# Editing a nanobody against a flavin reductase family protein

This site posed a problem of mixed chemistry: a nanobody had to cover hydrophobic side chains, including the target's Phe88 and Phe92, while accommodating the lysines and polar loop around them. The target was a flavin reductase family protein from the TACK group. All structures and outcomes here were computed, and none was measured.

Target sequence: MLQGPNKVKVSLPPKLEFHFPCPIVLVTCGDIKRNNIIAIGAISHACIDPPMLGIAIGHARHSYKIIAASDGFVVNVPRGNQVKIVDFCGNFSGKNLDKFAACKLTAARSQKVSAPQILEFPINIECAMRERLNLGSHDFFFGEIVAIHVDESILDKSGKIDKTKLDPMTAFKESYWSLGEPLLSFGSTKSL

Starting nanobody: QVQLVESGGGLVQTGGSLRLSCAASGRTYSLAIMGWFRQAPGKEREFVSSIVIDFGSTFYANSVKGRFTISRDNAKNTVYLQMNSLKAEDTAVYYCAAMAPRKNNLESVESYDYWGQGTQVTVSS

Here is the predicted structure of the unmutated complex.
């Protein structure tokens, strides 16, 4: 039996763990009067045209029934200095706790969907509910992006998001991480 | 491990004021919420007030809203309960409580991991 030189692999159980860095966002659901905030790492781009995002929600979550019965949801993108808010919302249930009040956040009315926005977060993405897949312990919900709101403070002179002002973060191995230095711009190798 | 020590209880007349203190020691950096409960003789322990440590947000039982104010001194790891316009029905042993982050109810006794020994408040006419 031949083993590869200088390479030894170990098999791990086939379990979903944080084997790679993940996005981390706060999703708002419900409406202005009765709502919840949940921390979601299971979020993905789903489609370019129509523009869609997908989120996985476990059946045992308080927000599952709210989202499943809703016209949509809002994805609120945090900055690094909001990490304690993200962590609190991920560790506390909204069943008997008003997370807007607990975190001193402002629920702002959305333009296209019933779910409120978190005013203090720099990017708010309104998603209209389109599709739903039952996977097992979770459903995967597909929302069409119907409105995007961005704080002026993170825009460049042309009105586009300035990546240097956003201060994004990621979740990996039970921690929140800032991004390091850019490694390479897209397309840099095409001149070779 | 966290230890909670209440102080400031005592005897006061109806309409008077009293300020309770709760000093936390040990692994206080892990605490998410601190609060106050009370227990009158022959009754169950009931929620009075709580404060979210990192954000300073406060919550009150309906029976004490407008009369009681919870606050925190982060430098001293101490939570206070200012009790004004005291009534006979406020007579109870007051307990300080604290919890680490988890999916629980702010008003439920079962949600709190750490408890103080209690301090007696007696309101007389």

Numbering runs sequentially along each chain, without an antibody scheme, and residues are the binder's unless marked as the target's. Each round edited the template, the best design so far, and was compared with it.

## Round 1: V52Y and F55A

In CDR2, Val52 lay against target Phe88 and Ala102. Phe55 covered target Lys84, Ile85, Phe88 and Cys103 and hydrogen-bonded to target Lys104 through a backbone contact. The edits were predicted to weaken binding, leaving no reliable pose. Tyrosine may have crowded the patch while alanine left it uncovered.

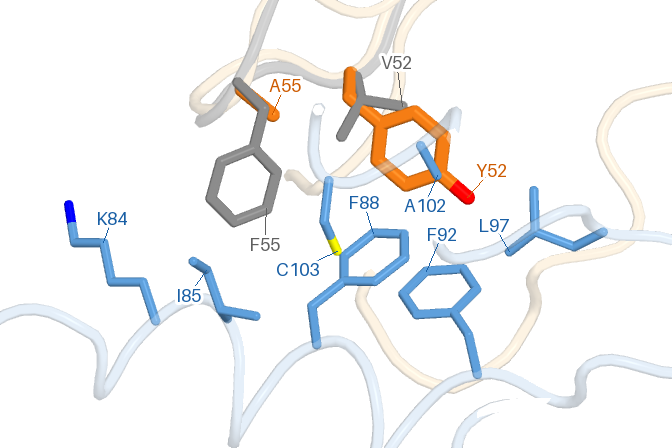
F55A and V52Y overlaid on the earlier pose near target Ile85, Phe88 and Ala102, with old side chains gray, new ones orange and target residues blue. Only one of the repeated predictions is pictured each time, with dashes for its possible hydrogen bonds; the text counts only contacts that most of the models share.

## Round 2: K103G and D113N

In CDR3, Lys103 touched target Phe92 and Ser93 and sat near the like-charged target Arg61; Asp113 had no lasting contact. This pair was predicted to improve binding and became the template. Gly103 only grazed target Asn91, Phe92 and Ser93, and Asn113 stayed clear. Relief of charge repulsion was a plausible reason, though neither edit was isolated.

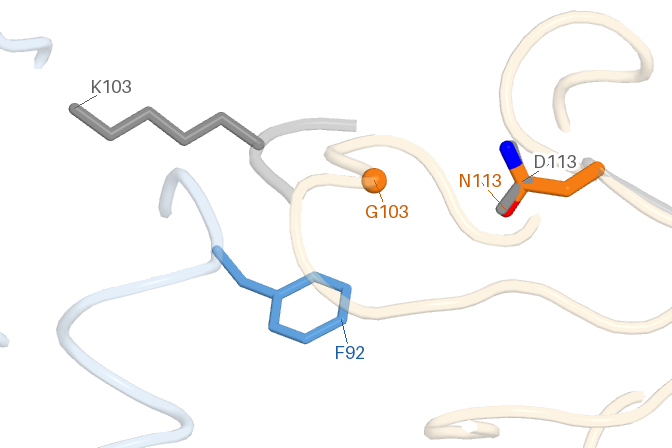
K103G and D113N near target Phe92, with the old binder overlaid on the new pose.

## Round 3: V52A and P101F

Val52 rested on target Phe88, and CDR3's Pro101 on target Asn91. The variant was predicted to bind far worse and could not be placed with confidence. Alanine probably gave up hydrophobic contact, while phenylalanine added bulk and removed proline's restraint on the loop.

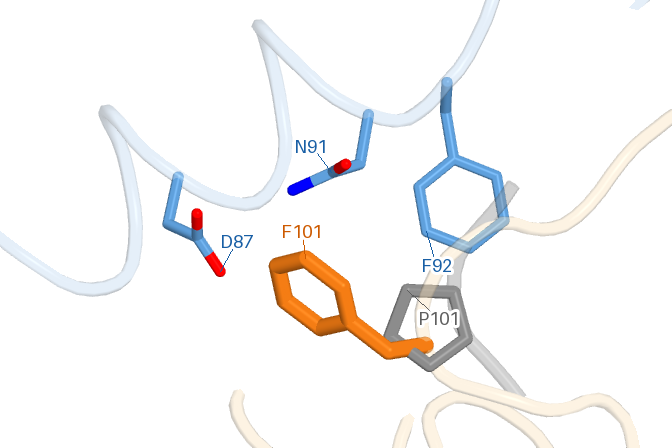
P101F overlaid on the earlier pose beside target Asp87, Asn91 and Phe92.

## Round 4: G56L, S57V, R102K and L106I

Gly56 brushed target Lys104, while Ser57 touched target Ala102 and Lys104 and hydrogen-bonded to the backbone of target Ala101 and Ala102. Arg102 shared a backbone hydrogen bond with target Asn91, and Leu106 met target Leu97. Together, the edits were predicted to destabilize the complex severely, and no dependable pose emerged. Losing serine's hydroxyl was one possible cause among several.

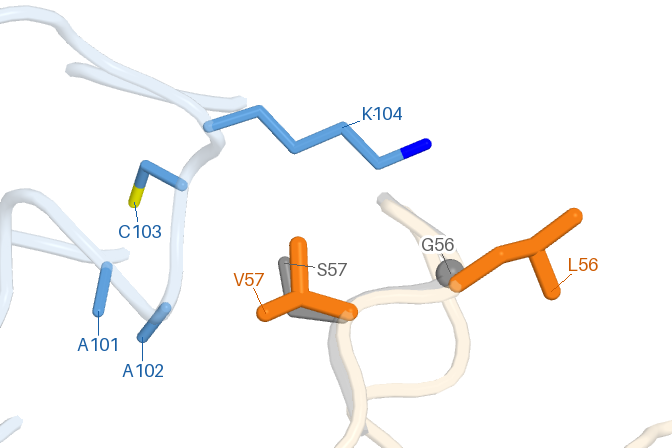
S57V and G56L beside target Ala101, Ala102, Cys103 and Lys104.

## Round 5: A32S and G103P

Ala32 in CDR1 leaned on target Phe92, and Gly103 skimmed target Asn91, Phe92 and Ser93. Binding was predicted to weaken sharply, with the pose uncertain. Proline restricts the backbone and lacks an amide hydrogen, which may have ill suited a loop lying so close to the target.

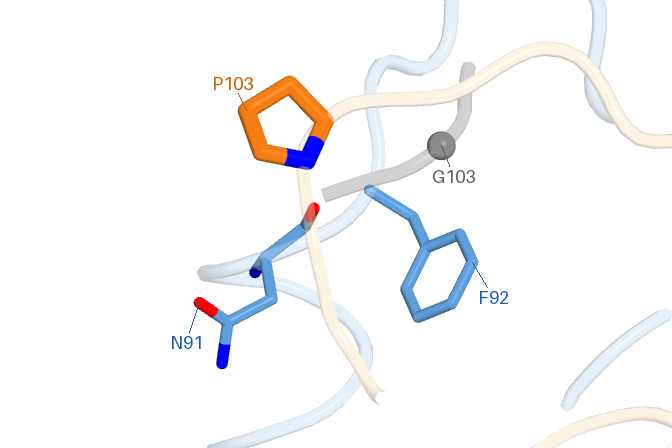
G103P beside target Asn91 and Phe92.

## Round 6: A100V and R102G

CDR3's Ala100 made only glancing contact with target Phe92, and Arg102 bonded backbone to backbone with target Asn91. These edits were predicted to stabilize the complex and were carried forward. Val100 still only grazed the ring, Gly102 kept the bond, which needed no side chain, and Pro101 gained packing on target Phe92. The loop may have settled more snugly.

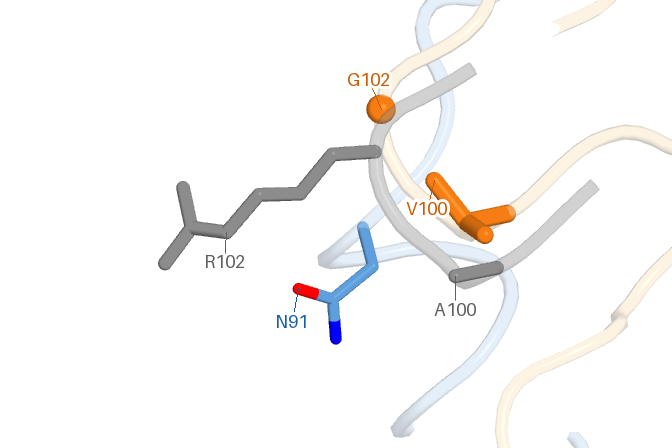
R102G and A100V near target Asn91.

## Round 7: F55Q and G103R

Phe55 covered the patch around target Ile85 and Phe88, while Gly103 lightly touched target Phe92 and Ser93. The pair was predicted to impair binding greatly, and no credible pose remained. Glutamine was probably too polar for the patch, and arginine may have restored the repulsion from target Arg61.

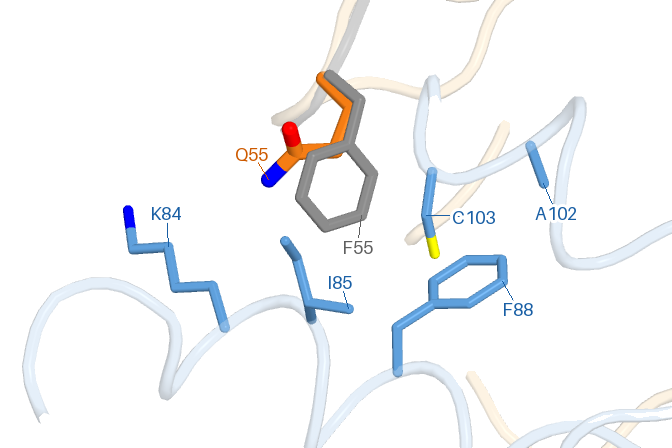
F55Q overlaid on the earlier pose near target Lys84, Ile85, Phe88 and Cys103.

## Round 8: F55H and N104L

Phe55 sat on that same patch, and CDR3's Asn104 brushed target Ser93, Asn96 and Leu97. This design was predicted to bind much worse, with no settled pose. Histidine's smaller, more polar ring may have replaced phenylalanine poorly, and leucine may have been a mismatch for the largely polar target loop.

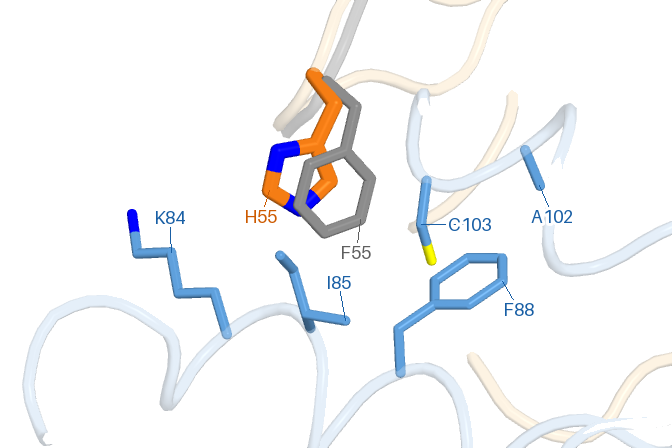
F55H overlaid on the earlier pose near target Ile85, Phe88 and Cys103.

## Round 9: S57V and F59V

Ser57 hydrogen-bonded to the backbone of target Ala101 and Ala102, and Phe59 lay over both alanines. The two valines were predicted to destabilize the complex heavily, and the nanobody lost its defined placement. Valine offered neither a hydroxyl nor a broad ring, so either loss could have mattered.

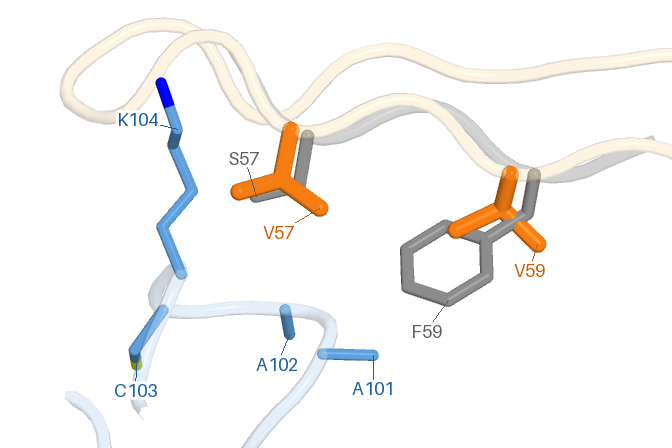
S57V and F59V beside target Ala101 to Lys104.

## Round 10: I53L and S111M

Neither Ile53 in CDR2 nor Ser111 in CDR3 touched the target consistently. The edits were predicted to strengthen binding, giving a new template. Leu53 and Met111 also stayed out of contact, but Gly103 gained a backbone-to-backbone hydrogen bond with target Ser93, and Asn104 now packed against that serine. The effect was presumably indirect, through loop shape.

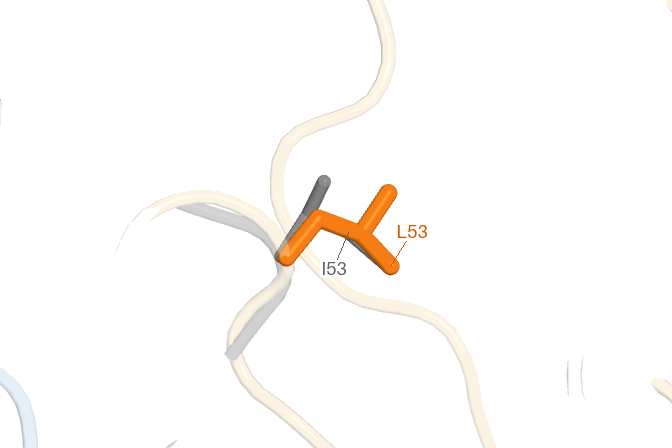
I53L, with no target residue close enough to draw.

## Round 11: S57H and N104D

Ser57 bonded to the backbone of target Ala101 and Ala102. Asn104 rested on target Ser93 and shared a backbone hydrogen bond with target Asn96. The variant was predicted to bind far worse and yielded no trustworthy pose. Histidine may have been too large for serine's place, and aspartate brought a charge to the interface.

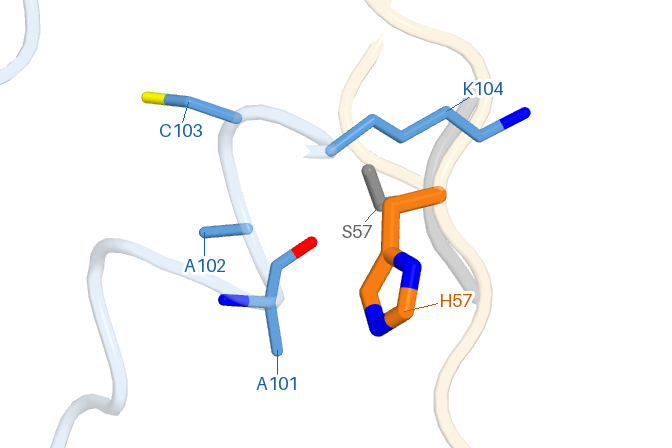
S57H beside target Ala101 to Lys104.

## Round 12: F59K and G103I

Phe59 covered target Ala101 and Ala102, and Gly103 bonded to the backbone of target Ser93. These edits were predicted to impair binding severely, leaving the pose unresolved. Lysine was probably a poor cover for the alanines' methyl groups, and branched isoleucine may have distorted CDR3.

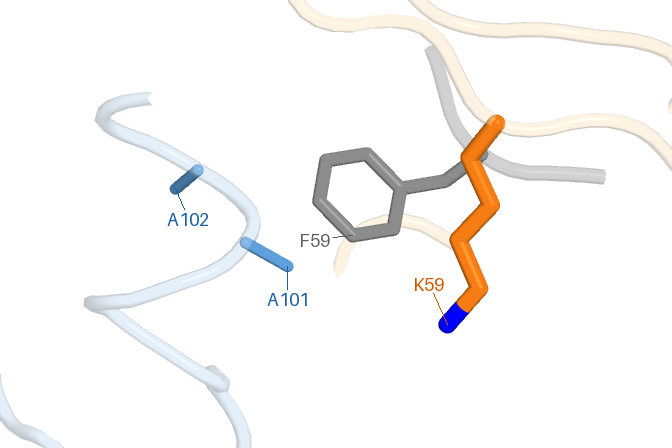
F59K beside target Ala101 and Ala102.

## Round 13: F55Y and G103D

Phe55 lay among target Lys84, Ile85, Phe88 and Cys103, while Gly103 held its bond to target Ser93. The complex was predicted to be greatly destabilized, with no convincing pose. Tyrosine adds only a hydroxyl, but burying one can be costly; alternatively, aspartate may have upset the backbone pairing.

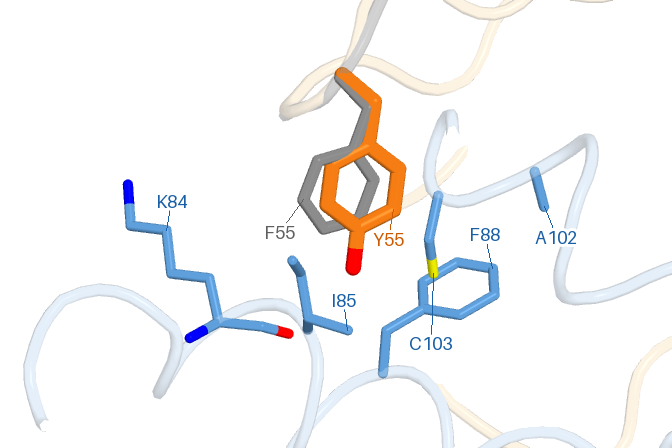
F55Y overlaid on the earlier pose near target Lys84, Ile85, Phe88 and Cys103.

## Round 14: P101M and G103W

Pro101 sat against target Asn91 and Phe92, close to Gly103's bond with target Ser93. The pair was predicted to weaken binding drastically, and no firm pose was found. Two larger side chains probably overfilled a tightly fitted stretch of CDR3.

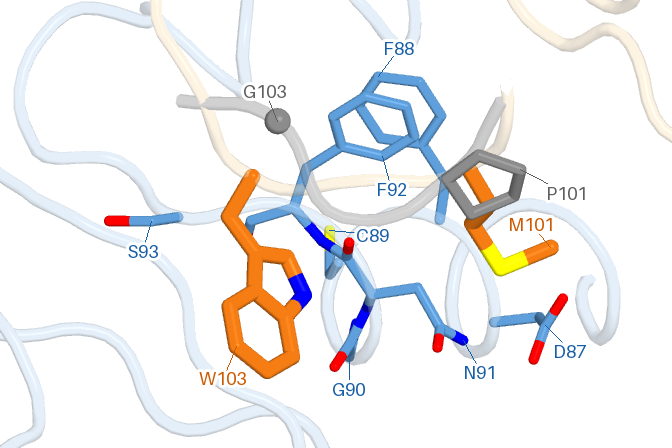
G103W and P101M overlaid on the earlier pose near target Phe88, Asn91, Phe92 and Ser93.

## Round 15: L31I, A32S, N105S and S108A

Ala32 touched target Phe92 and Asn105 touched target Asn96; Leu31 and Ser108 had no regular contact. The set was predicted to improve binding and became the template. Ser32 kept its packing, Ser105 merely grazed target Asn96 and Leu97, Ile31 and Ala108 stayed clear, and Ser57 lost its bond to target Ala101. These contacts did not explain the gain. That A32S was tolerated here pointed to G103P as the likelier problem in round 5.

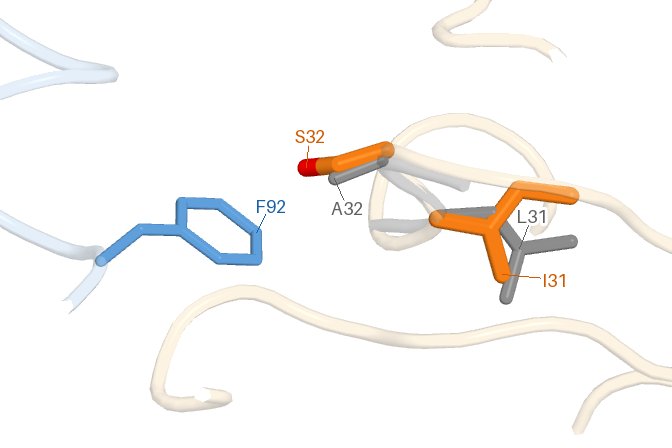
A32S and L31I near target Phe92.

## Round 16: N104D and S105D

Asn104 packed against target Ser93 and Lys95 and bonded to the backbone of target Asn96, while Ser105 skimmed target Asn96 and Leu97. The aspartates were predicted to impair binding greatly. Yet Asp104 kept those contacts, and Asp105 packed on target Asn96. Contacts alone did not explain the loss; with no salt bridge to target Lys95, partly burying adjacent negative charges may have gone uncompensated.

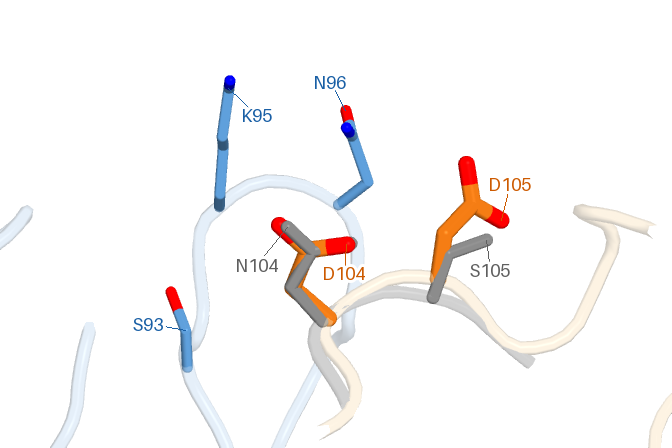
N104D and S105D beside target Ser93, Lys95 and Asn96.

## The resulting design

The best design was the round 15 template, which also carried the edits of rounds 2, 6 and 10. It was predicted to bind far better than the start, with a confidently modelled interface.

Final nanobody: QVQLVESGGGLVQTGGSLRLSCAASGRTYSISIMGWFRQAPGKEREFVSSIVLDFGSTFYANSVKGRFTISRDNAKNTVYLQMNSLKAEDTAVYYCAAMVPGGNSLEAVEMYNYWGQGTQVTVSS

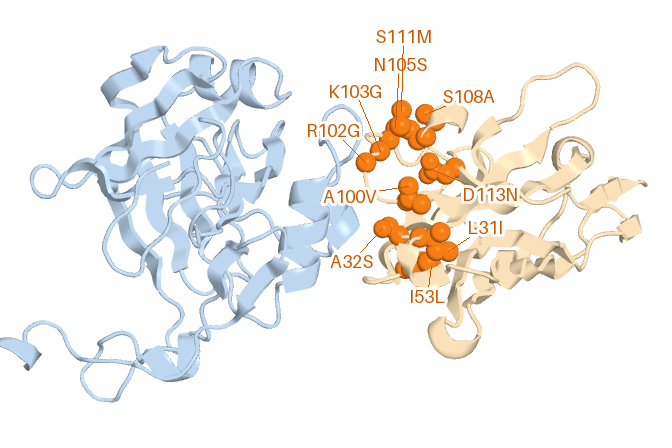
The final complex, with the target pale blue, the binder pale orange and side chains that differ from the start as orange spheres.

## What this target wants

Because edits always came in groups, these preferences are inferences. In CDR2, the predictions favored a compact hydrophobic Val52 and an aromatic Phe55 on the patch around target Phe88, a small hydroxyl-bearing Ser57 bonded to the backbone of target Ala102, and Phe59 over target Ala101 and Ala102. Asp54, never edited, supplied a salt bridge to target Lys84.

Around target Phe92, the favored design placed Ser32, Ile33, Met99 and Pro101, with Leu106 against target Leu97 nearby. CDR3 gripped largely through its backbone: Gly102, Gly103 and Asn104 paired with target Asn91, Ser93 and Asn96, respectively.

The predictions argued against replacing Phe55, even with another ring, resizing Val52, or changing Ser57, Phe59 or Pro101. They also disfavored bulk, charge or proline at 103 and paired aspartates at 104 and 105. They favored keeping the hydrophobic contacts intact, leaving glycines where CDR3 met the target backbone, and exploring positions just outside the interface.